Side-chain swaps in a minibinder against an OsmC family peroxiredoxin

The starting design is a helical minibinder of 73 residues, and its target is an OsmC family peroxiredoxin from Acidobacteriota. Every structure and verdict here comes from computation, and no affinity has been measured.

Target: MSLKVLDATLGTTYRTTLAVRQHAFAADEPADAGGTDTAPTPVELLLGSLAACTAITLRMYAQRKQWPLDGVDVQVQYTATPVPTMVKVITPRGALDDEQKARLLEIAEKCPVARLLKSGVTSESRLGPVDGVAIG

Starting design: SYTMDELFEGLFDFEDLSVEEAQEVYDQFMAAMEDPGSEDAAQFFAEMGENGEAMRDELMENAELVLQWIQNQ

The two are predicted to dock like this:
Amino acid sequence: MSLKVLDATLGTTYRTTLAVRQHAFAADEPADAGGTDTAPTPVELLLGSLAACTAITLRMYAQRKQWPLDGVDVQVQYTATPVPTMVKVITPRGALDDEQKARLLEIAEKCPVARLLKSGVTSESRLGPVDGVAIG
Amino acid sequence: SYTMDELFEGLFDFEDLSVEEAQEVYDQFMAAMEDPGSEDAAQFFAEMGENGEAMRDELMENAELVLQWIQNQ
């Protein structure tokens, strides 16, 4: 079973504590949106997910091909209008030739998060408690 | 039949394949994952060293997307 579970908890401010497996992090909103600006926004976390997935996938691909990828920087630029668009600027480091760089750009569009964003996901909401709800 | 390296590439490039070819990549990859002790699968992931389990997880996620893509054709 490939179920992934993340728990989010919010109290009286917009700051939201997130936990997945042994890891903890947070989301918030900027002050002009009514938040406390103590953590990235939910949209910024989405950009981070895409950037990290892209970087990890490029590392794994280059490692399998034995290409000399010493590192990679990924910047994600997001605009909501006129059409929601994410642009990735990818800067690989290492003694890579032009064909290798071109292939890495192709692979960058093929990481699991990029594909989920292209295909979309189905969502459903249920009332808790979690213990009384069947998973699946 | 495909080698593990061909399956690896196919899991990234499945949209360039026919539906029949993508199905074959999916089926052979899933069969390889069900027999992790097979020589070909074990060697492929061992060559990733410490990253073998992470590679397996990502390829499994890609395989799920191959199946989704096939079902939408």

The binder rests on a mostly helical, positively charged patch. Its first helix sets Phe8 and Phe12 against the target's Tyr61, with acidic side chains reaching the target's Arg64, Lys65, Arg103, Lys110 and Arg115. Its third helix meets the target's Gln63 and Arg64, while its fourth runs past the target's Thr57, Met60 and Pro112. Each design is made from the best so far, called the parent, and compared with it. All swaps are in the binder.

1. Glu58Leu and Leu65Asn alter the fourth helix. Glu58 hydrogen-bonds to the target's Thr57 and lies against it, Met60 and Pro112, while Leu65 rests on the target's Pro112 and Arg115. The design is a far poorer predicted binder, with no reliable placement on the target. A hydrogen bond and a nonpolar contact are at stake together, so this design alone cannot assign the blame.

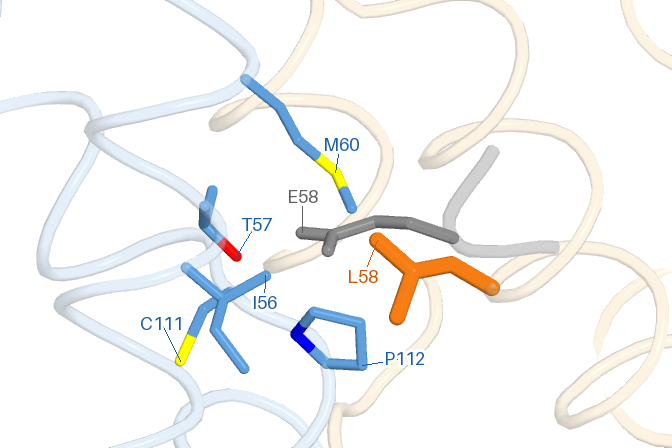
Glu58Leu is overlaid on the parent's pose near the target's Thr57, Met60 and Pro112, with the old side chain gray, the new one orange and target residues blue. These views use one predicted model apiece and draw its polar contacts as dashes; only those that persist from model to model count as bonds in the text.

2. Glu58Leu now comes alone, removing the carboxylate that meets the target's Thr57. Again the result is a far poorer predicted binder whose position is uncertain. This swap is enough to cause the drop, perhaps because this particular parent depends on a polar contact to hold its fourth helix in place.

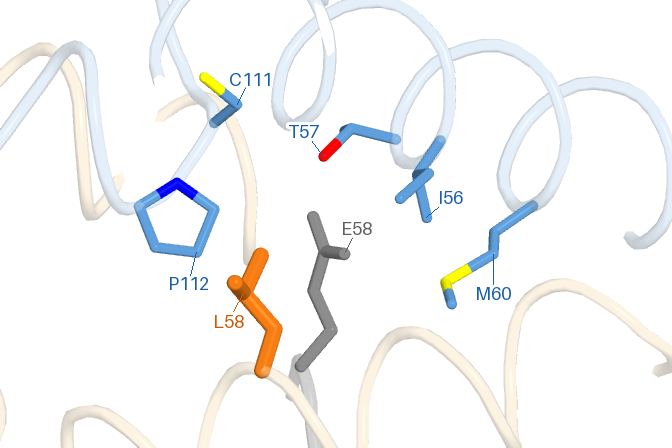
Glu58Leu is overlaid on the parent's pose beside the target's Thr57, Met60 and Pro112.

3. Glu9Ser shortens a first-helix residue that leans on and hydrogen-bonds to the target's Tyr61, and forms salt bridges with its Lys65 and Arg103. A much poorer predicted binder results, without a dependable pose. Serine probably lacks both the charge and the reach to serve these partners.

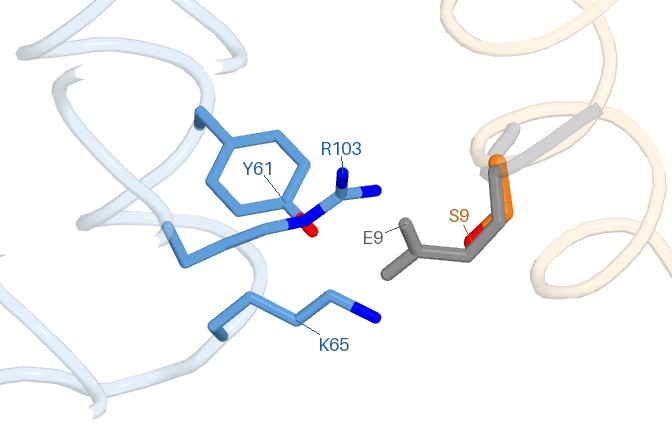
Glu9Ser is shown with the target's Tyr61, Lys65 and Arg103.

4. Glu58Gln puts a neutral amide in place of the carboxylate bonded to the target's Thr57. The design is a comparable predicted binder, and the parent stays. Glutamine keeps that hydrogen bond and the packing on the target's Met60 and Pro112, suggesting that the negative charge is dispensable.

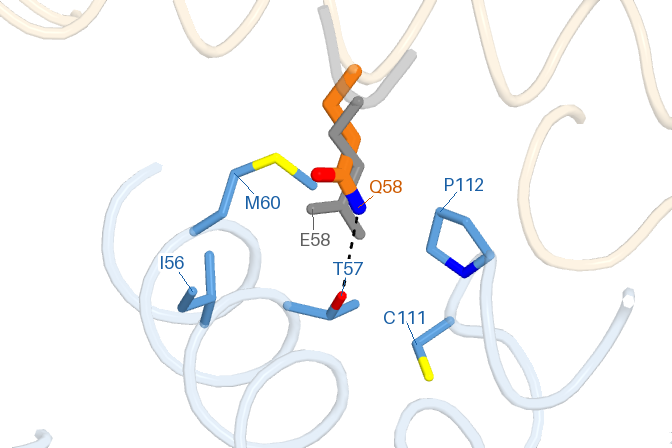
Glu58Gln sits near the target's Thr57, Met60 and Pro112.

5. Asp5Leu replaces a first-helix residue that forms a salt bridge with the target's Arg64. This is a poorer predicted binder. Leu5 finds no lasting partner, and more distant contacts fade, including the hydrogen bonds to the target's Thr57 and Arg115. The salt bridge may help seat the whole binder.

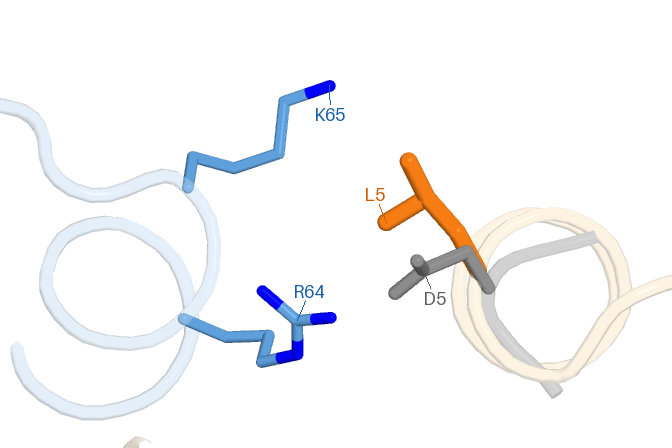
Asp5Leu appears beside the target's Arg64 and Lys65.

6. Glu53Asp and Asn62Leu both lie in the fourth helix. Glu53 has no regular contact with the target, and Asn62 only grazes the target's Lys110 and Pro112. The pair makes a better predicted binder and becomes the parent. Asp53 remains out of contact, while Leu62 settles on Pro112, although the binder's Leu65 leaves that proline and its Leu11 loses a backbone hydrogen bond to the target's Arg115. Leucine against a nonpolar ring is a plausible source of the gain, but neither swap is tested alone.

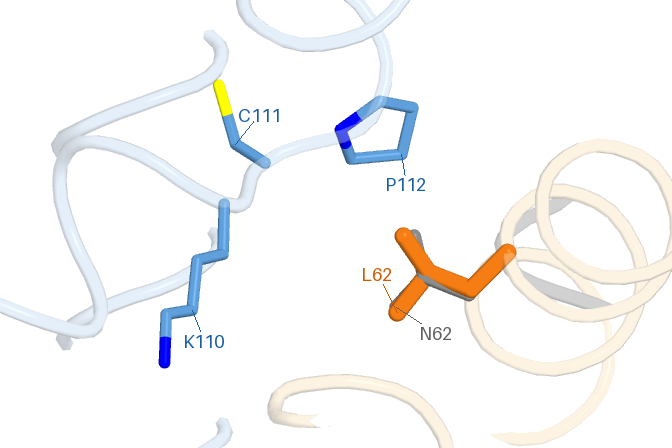
Asn62Leu is shown with the target's Lys110, Cys111 and Pro112.

7. Glu9Ile places a branched hydrocarbon where glutamate engages the target's Tyr61, Lys65 and Arg103. The design comes out as a poorer predicted binder. Ile9 still touches Tyr61, but the hydrogen bond and salt bridges are gone. The binder gains packing on the target's Met60 while its Met48 lets go of the target's Gln63. As with serine, the missing carboxylate is the likely cost.

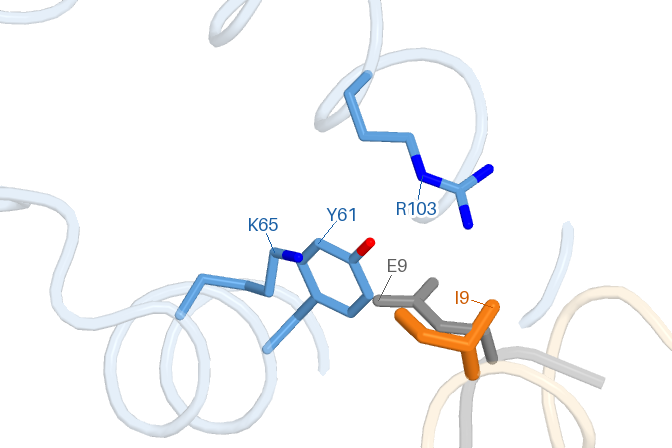
Glu9Ile faces the target's Tyr61, Lys65 and Arg103.

8. Asn72Gln lengthens a residue near the binder's C-terminus that has no steady partner on the target. It is a similar predicted binder and is not kept. Gln72 also stays clear, which probably explains the indifference, though the binder's Leu65 now touches the target's Pro112 and Leu116.

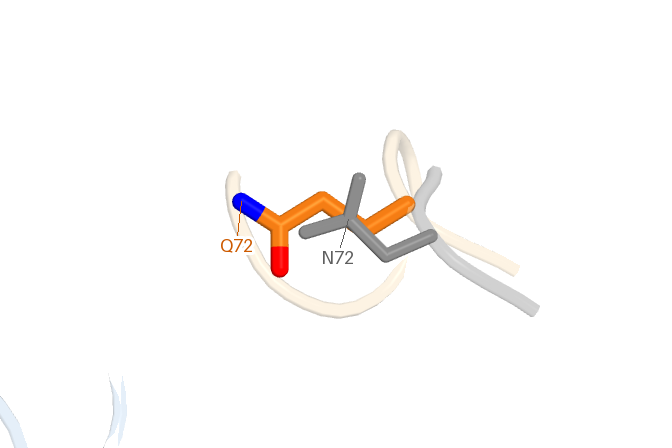
Asn72Gln is shown with no target residue close enough to draw.

9. Asn51Gln extends a loop residue that hydrogen-bonds to the target's Gln63. The design is neither a better nor a poorer predicted binder, so the parent stands. Gln51 makes the same bond, and either amide appears to serve.

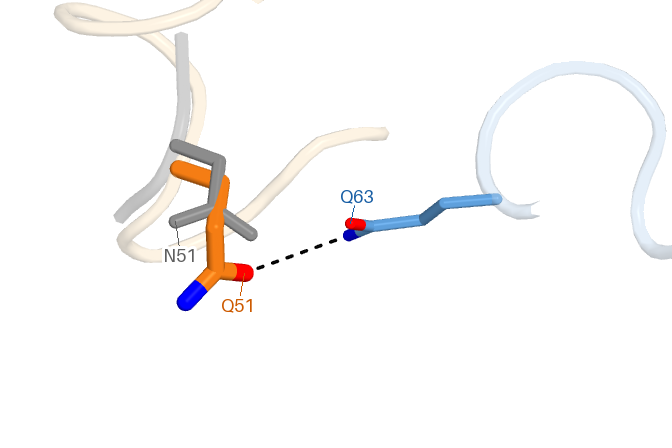
Asn51Gln lies next to the target's Gln63.

10. Phe14Tyr adds a hydroxyl to a first-helix ring that rests on the target's Arg115. This gives a roughly equal predicted binder, which is not carried forward. Tyr14 keeps the contact, as expected of another aromatic ring. Nearby, the binder's Phe12 loses some packing, backbone hydrogen bonds change partners, and its Asp13 approaches the target's like-charged Glu106, all with little net effect.

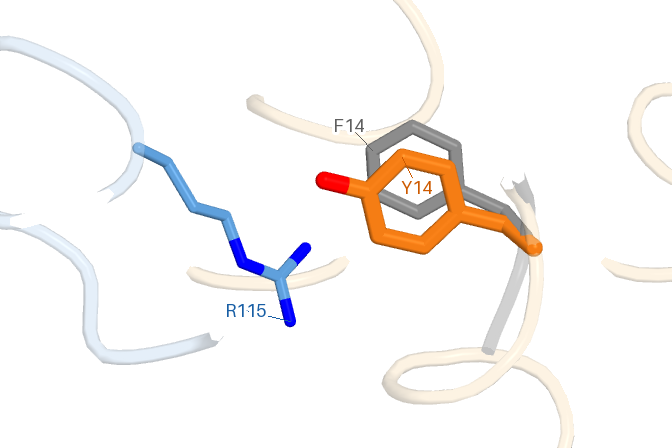
Phe14Tyr is shown against the target's Arg115.

11. Glu9Trp and Ala54Met enlarge two side chains. Glu9 engages the target's Tyr61, Lys65 and Arg103, while Ala54, in the fourth helix, only brushes the target's Met60. The design is a far poorer predicted binder, and no convincing complex emerges. Losing the acid at position 9 fits the earlier results, but crowding by either new residue could also contribute.

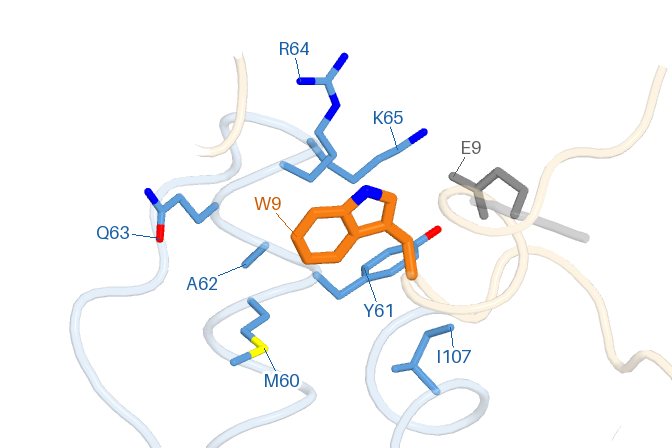
Glu9Trp is overlaid on the parent's pose among target residues including Tyr61, Arg64, Lys65 and Ile107.

12. Phe12Ile removes a first-helix ring nestled among the target's Thr57, Tyr61, Ile107 and Lys110, at a position whose backbone hydrogen-bonds to the target's Arg115. What follows is a much poorer predicted binder with no settled pose. Isoleucine is also hydrophobic, so the site probably needs the ring's size and flat shape.

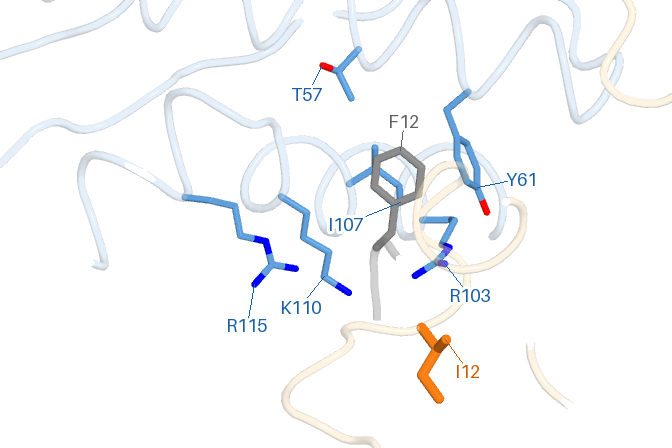
Phe12Ile is overlaid on the parent's pose among the target's Thr57, Tyr61, Arg103, Ile107, Lys110 and Arg115.

13. Asp13Glu lengthens the first-helix acid that pairs with the target's Arg103 and Lys110. The design is a poorer predicted binder. Both salt bridges survive, but the longer side chain brings its charge near the target's Glu106. Repulsion may be responsible, although a similar approach accompanies Phe14Tyr without a net penalty.

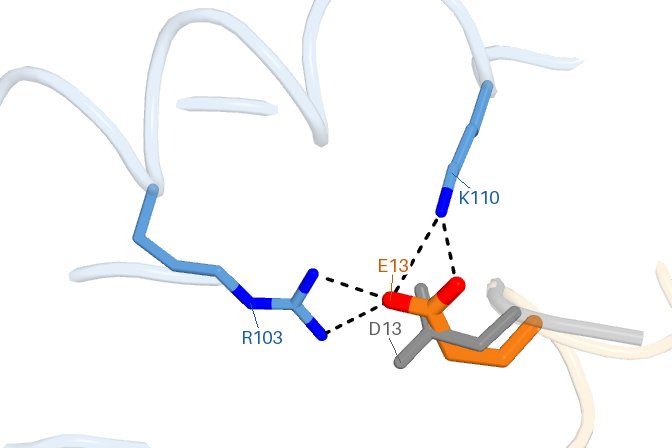
Asp13Glu is shown with the target's Arg103 and Lys110.

14. Glu9Asp shortens the acid that meets the target's Tyr61, Lys65 and Arg103, and Met55Phe changes a fourth-helix residue lying on the target's Met60. Together they give a predicted binder on a par with the parent, and neither is kept. Asp9 gives up packing on Tyr61 but retains the hydrogen bond and salt bridges, while Phe55 touches both Met60 and the target's Arg64. This supports a need for negative charge at position 9, though the swaps could offset each other.

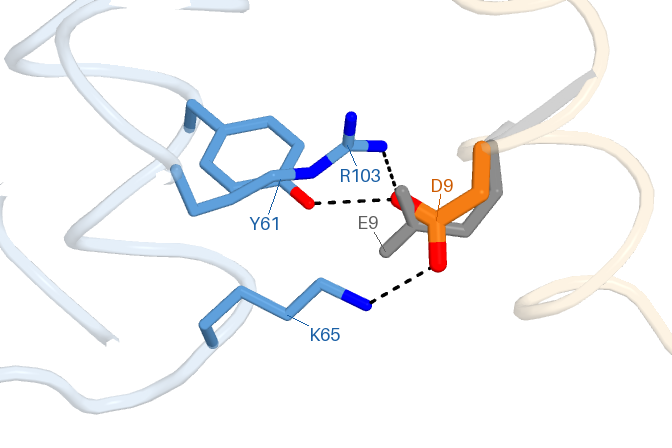
Glu9Asp sits by the target's Tyr61, Lys65 and Arg103.

15. Glu58Leu is made in the parent carrying Asp53 and Leu62, where Glu58 still hydrogen-bonds to the target's Thr57 and touches its Met60 and Pro112. Here it yields a better predicted binder, which becomes the parent. Leu58 loses Thr57 but packs on Met60 and Pro112, and the binder's Leu65 returns to the proline. Only Glu53Asp and Asn62Leu separate this design from design 2. Leu62, one helical turn away, may steady the helix enough for nonpolar packing to replace the hydrogen bond. A swap's value can thus reverse when its surroundings change.

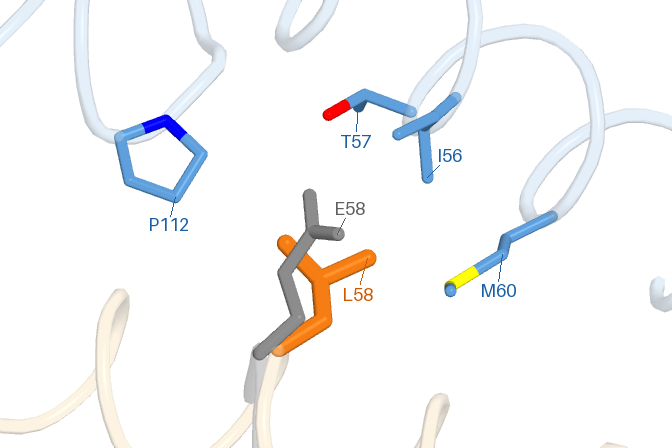
Glu58Leu is shown with the target's Ile56, Thr57, Met60 and Pro112.

16. Asn72Gln is applied to the new parent, where Asn72 still lies away from the target. The design is an essentially unchanged predicted binder and is set aside. Gln72 gains no contact, again suggesting that this position has little influence.

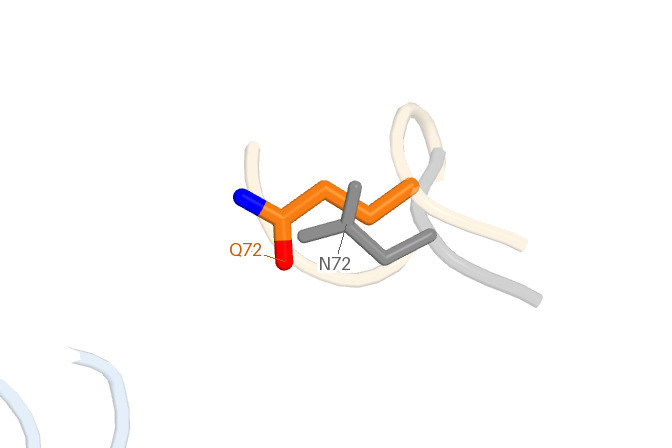
Asn72Gln appears with no target residue within drawing range.

17. Val66Leu changes a fourth-helix residue with no persistent target contact. The result is a better predicted binder, and the swap is kept. Leu66 has no steady partner on the target either, so the contacts do not explain the gain. Leucine generally favors helices more than valine does and might stabilize the binder itself.

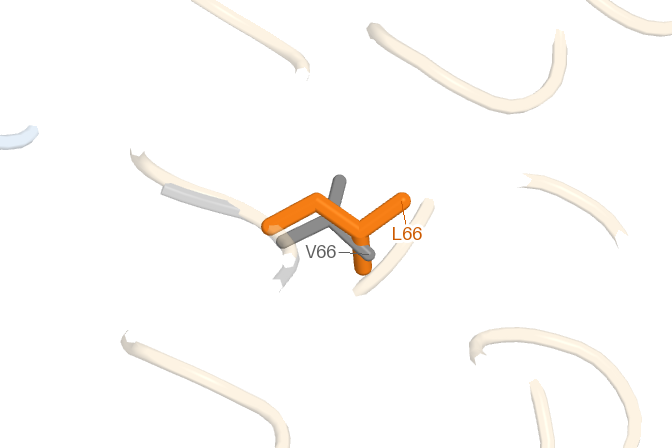
Val66Leu is shown with no target residue near enough to include.

Design 17 is the best overall, carrying Glu53Asp, Glu58Leu, Asn62Leu and Val66Leu. It is a far better predicted binder than the starting design, and its interface is modelled with confidence.

Final design: SYTMDELFEGLFDFEDLSVEEAQEVYDQFMAAMEDPGSEDAAQFFAEMGENGDAMRDLLMELAELLLQWIQNQ

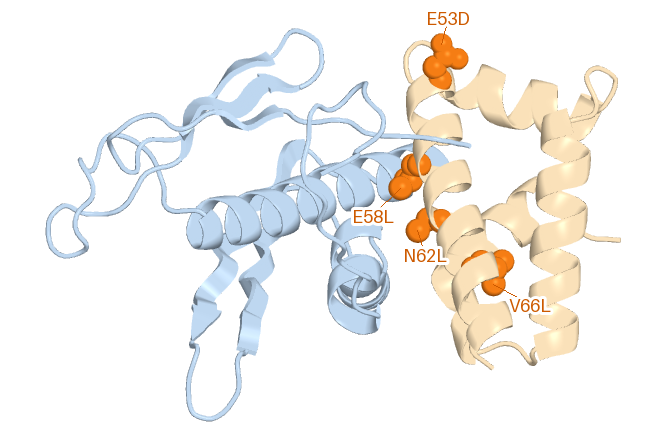
The whole final complex shows the target in pale blue, the binder in pale orange and the side chains that differ from the start as orange spheres.

Against this target, the predictions favor an aromatic anchor flanked by acids. The binder's Phe12 fills the site around the target's Tyr61 and Ile107. Binder positions 5, 9 and 13 supply carboxylates to the target's Arg64, Lys65, Arg103 and Lys110, with aspartate preferred over glutamate at 13. The binder's position 14 accepts either phenylalanine or tyrosine, and position 51 either amide.

Along the binder's fourth helix, the predictions favor leucines at 58, 62 and 65, which together cover the target's Met60, Pro112 and Leu116, with a further, unexplained benefit from leucine at 66. They argue against removing the charge at 5 or 9, trading the ring at 12 for isoleucine, or introducing Leu58 without the accompanying Glu53Asp and Asn62Leu.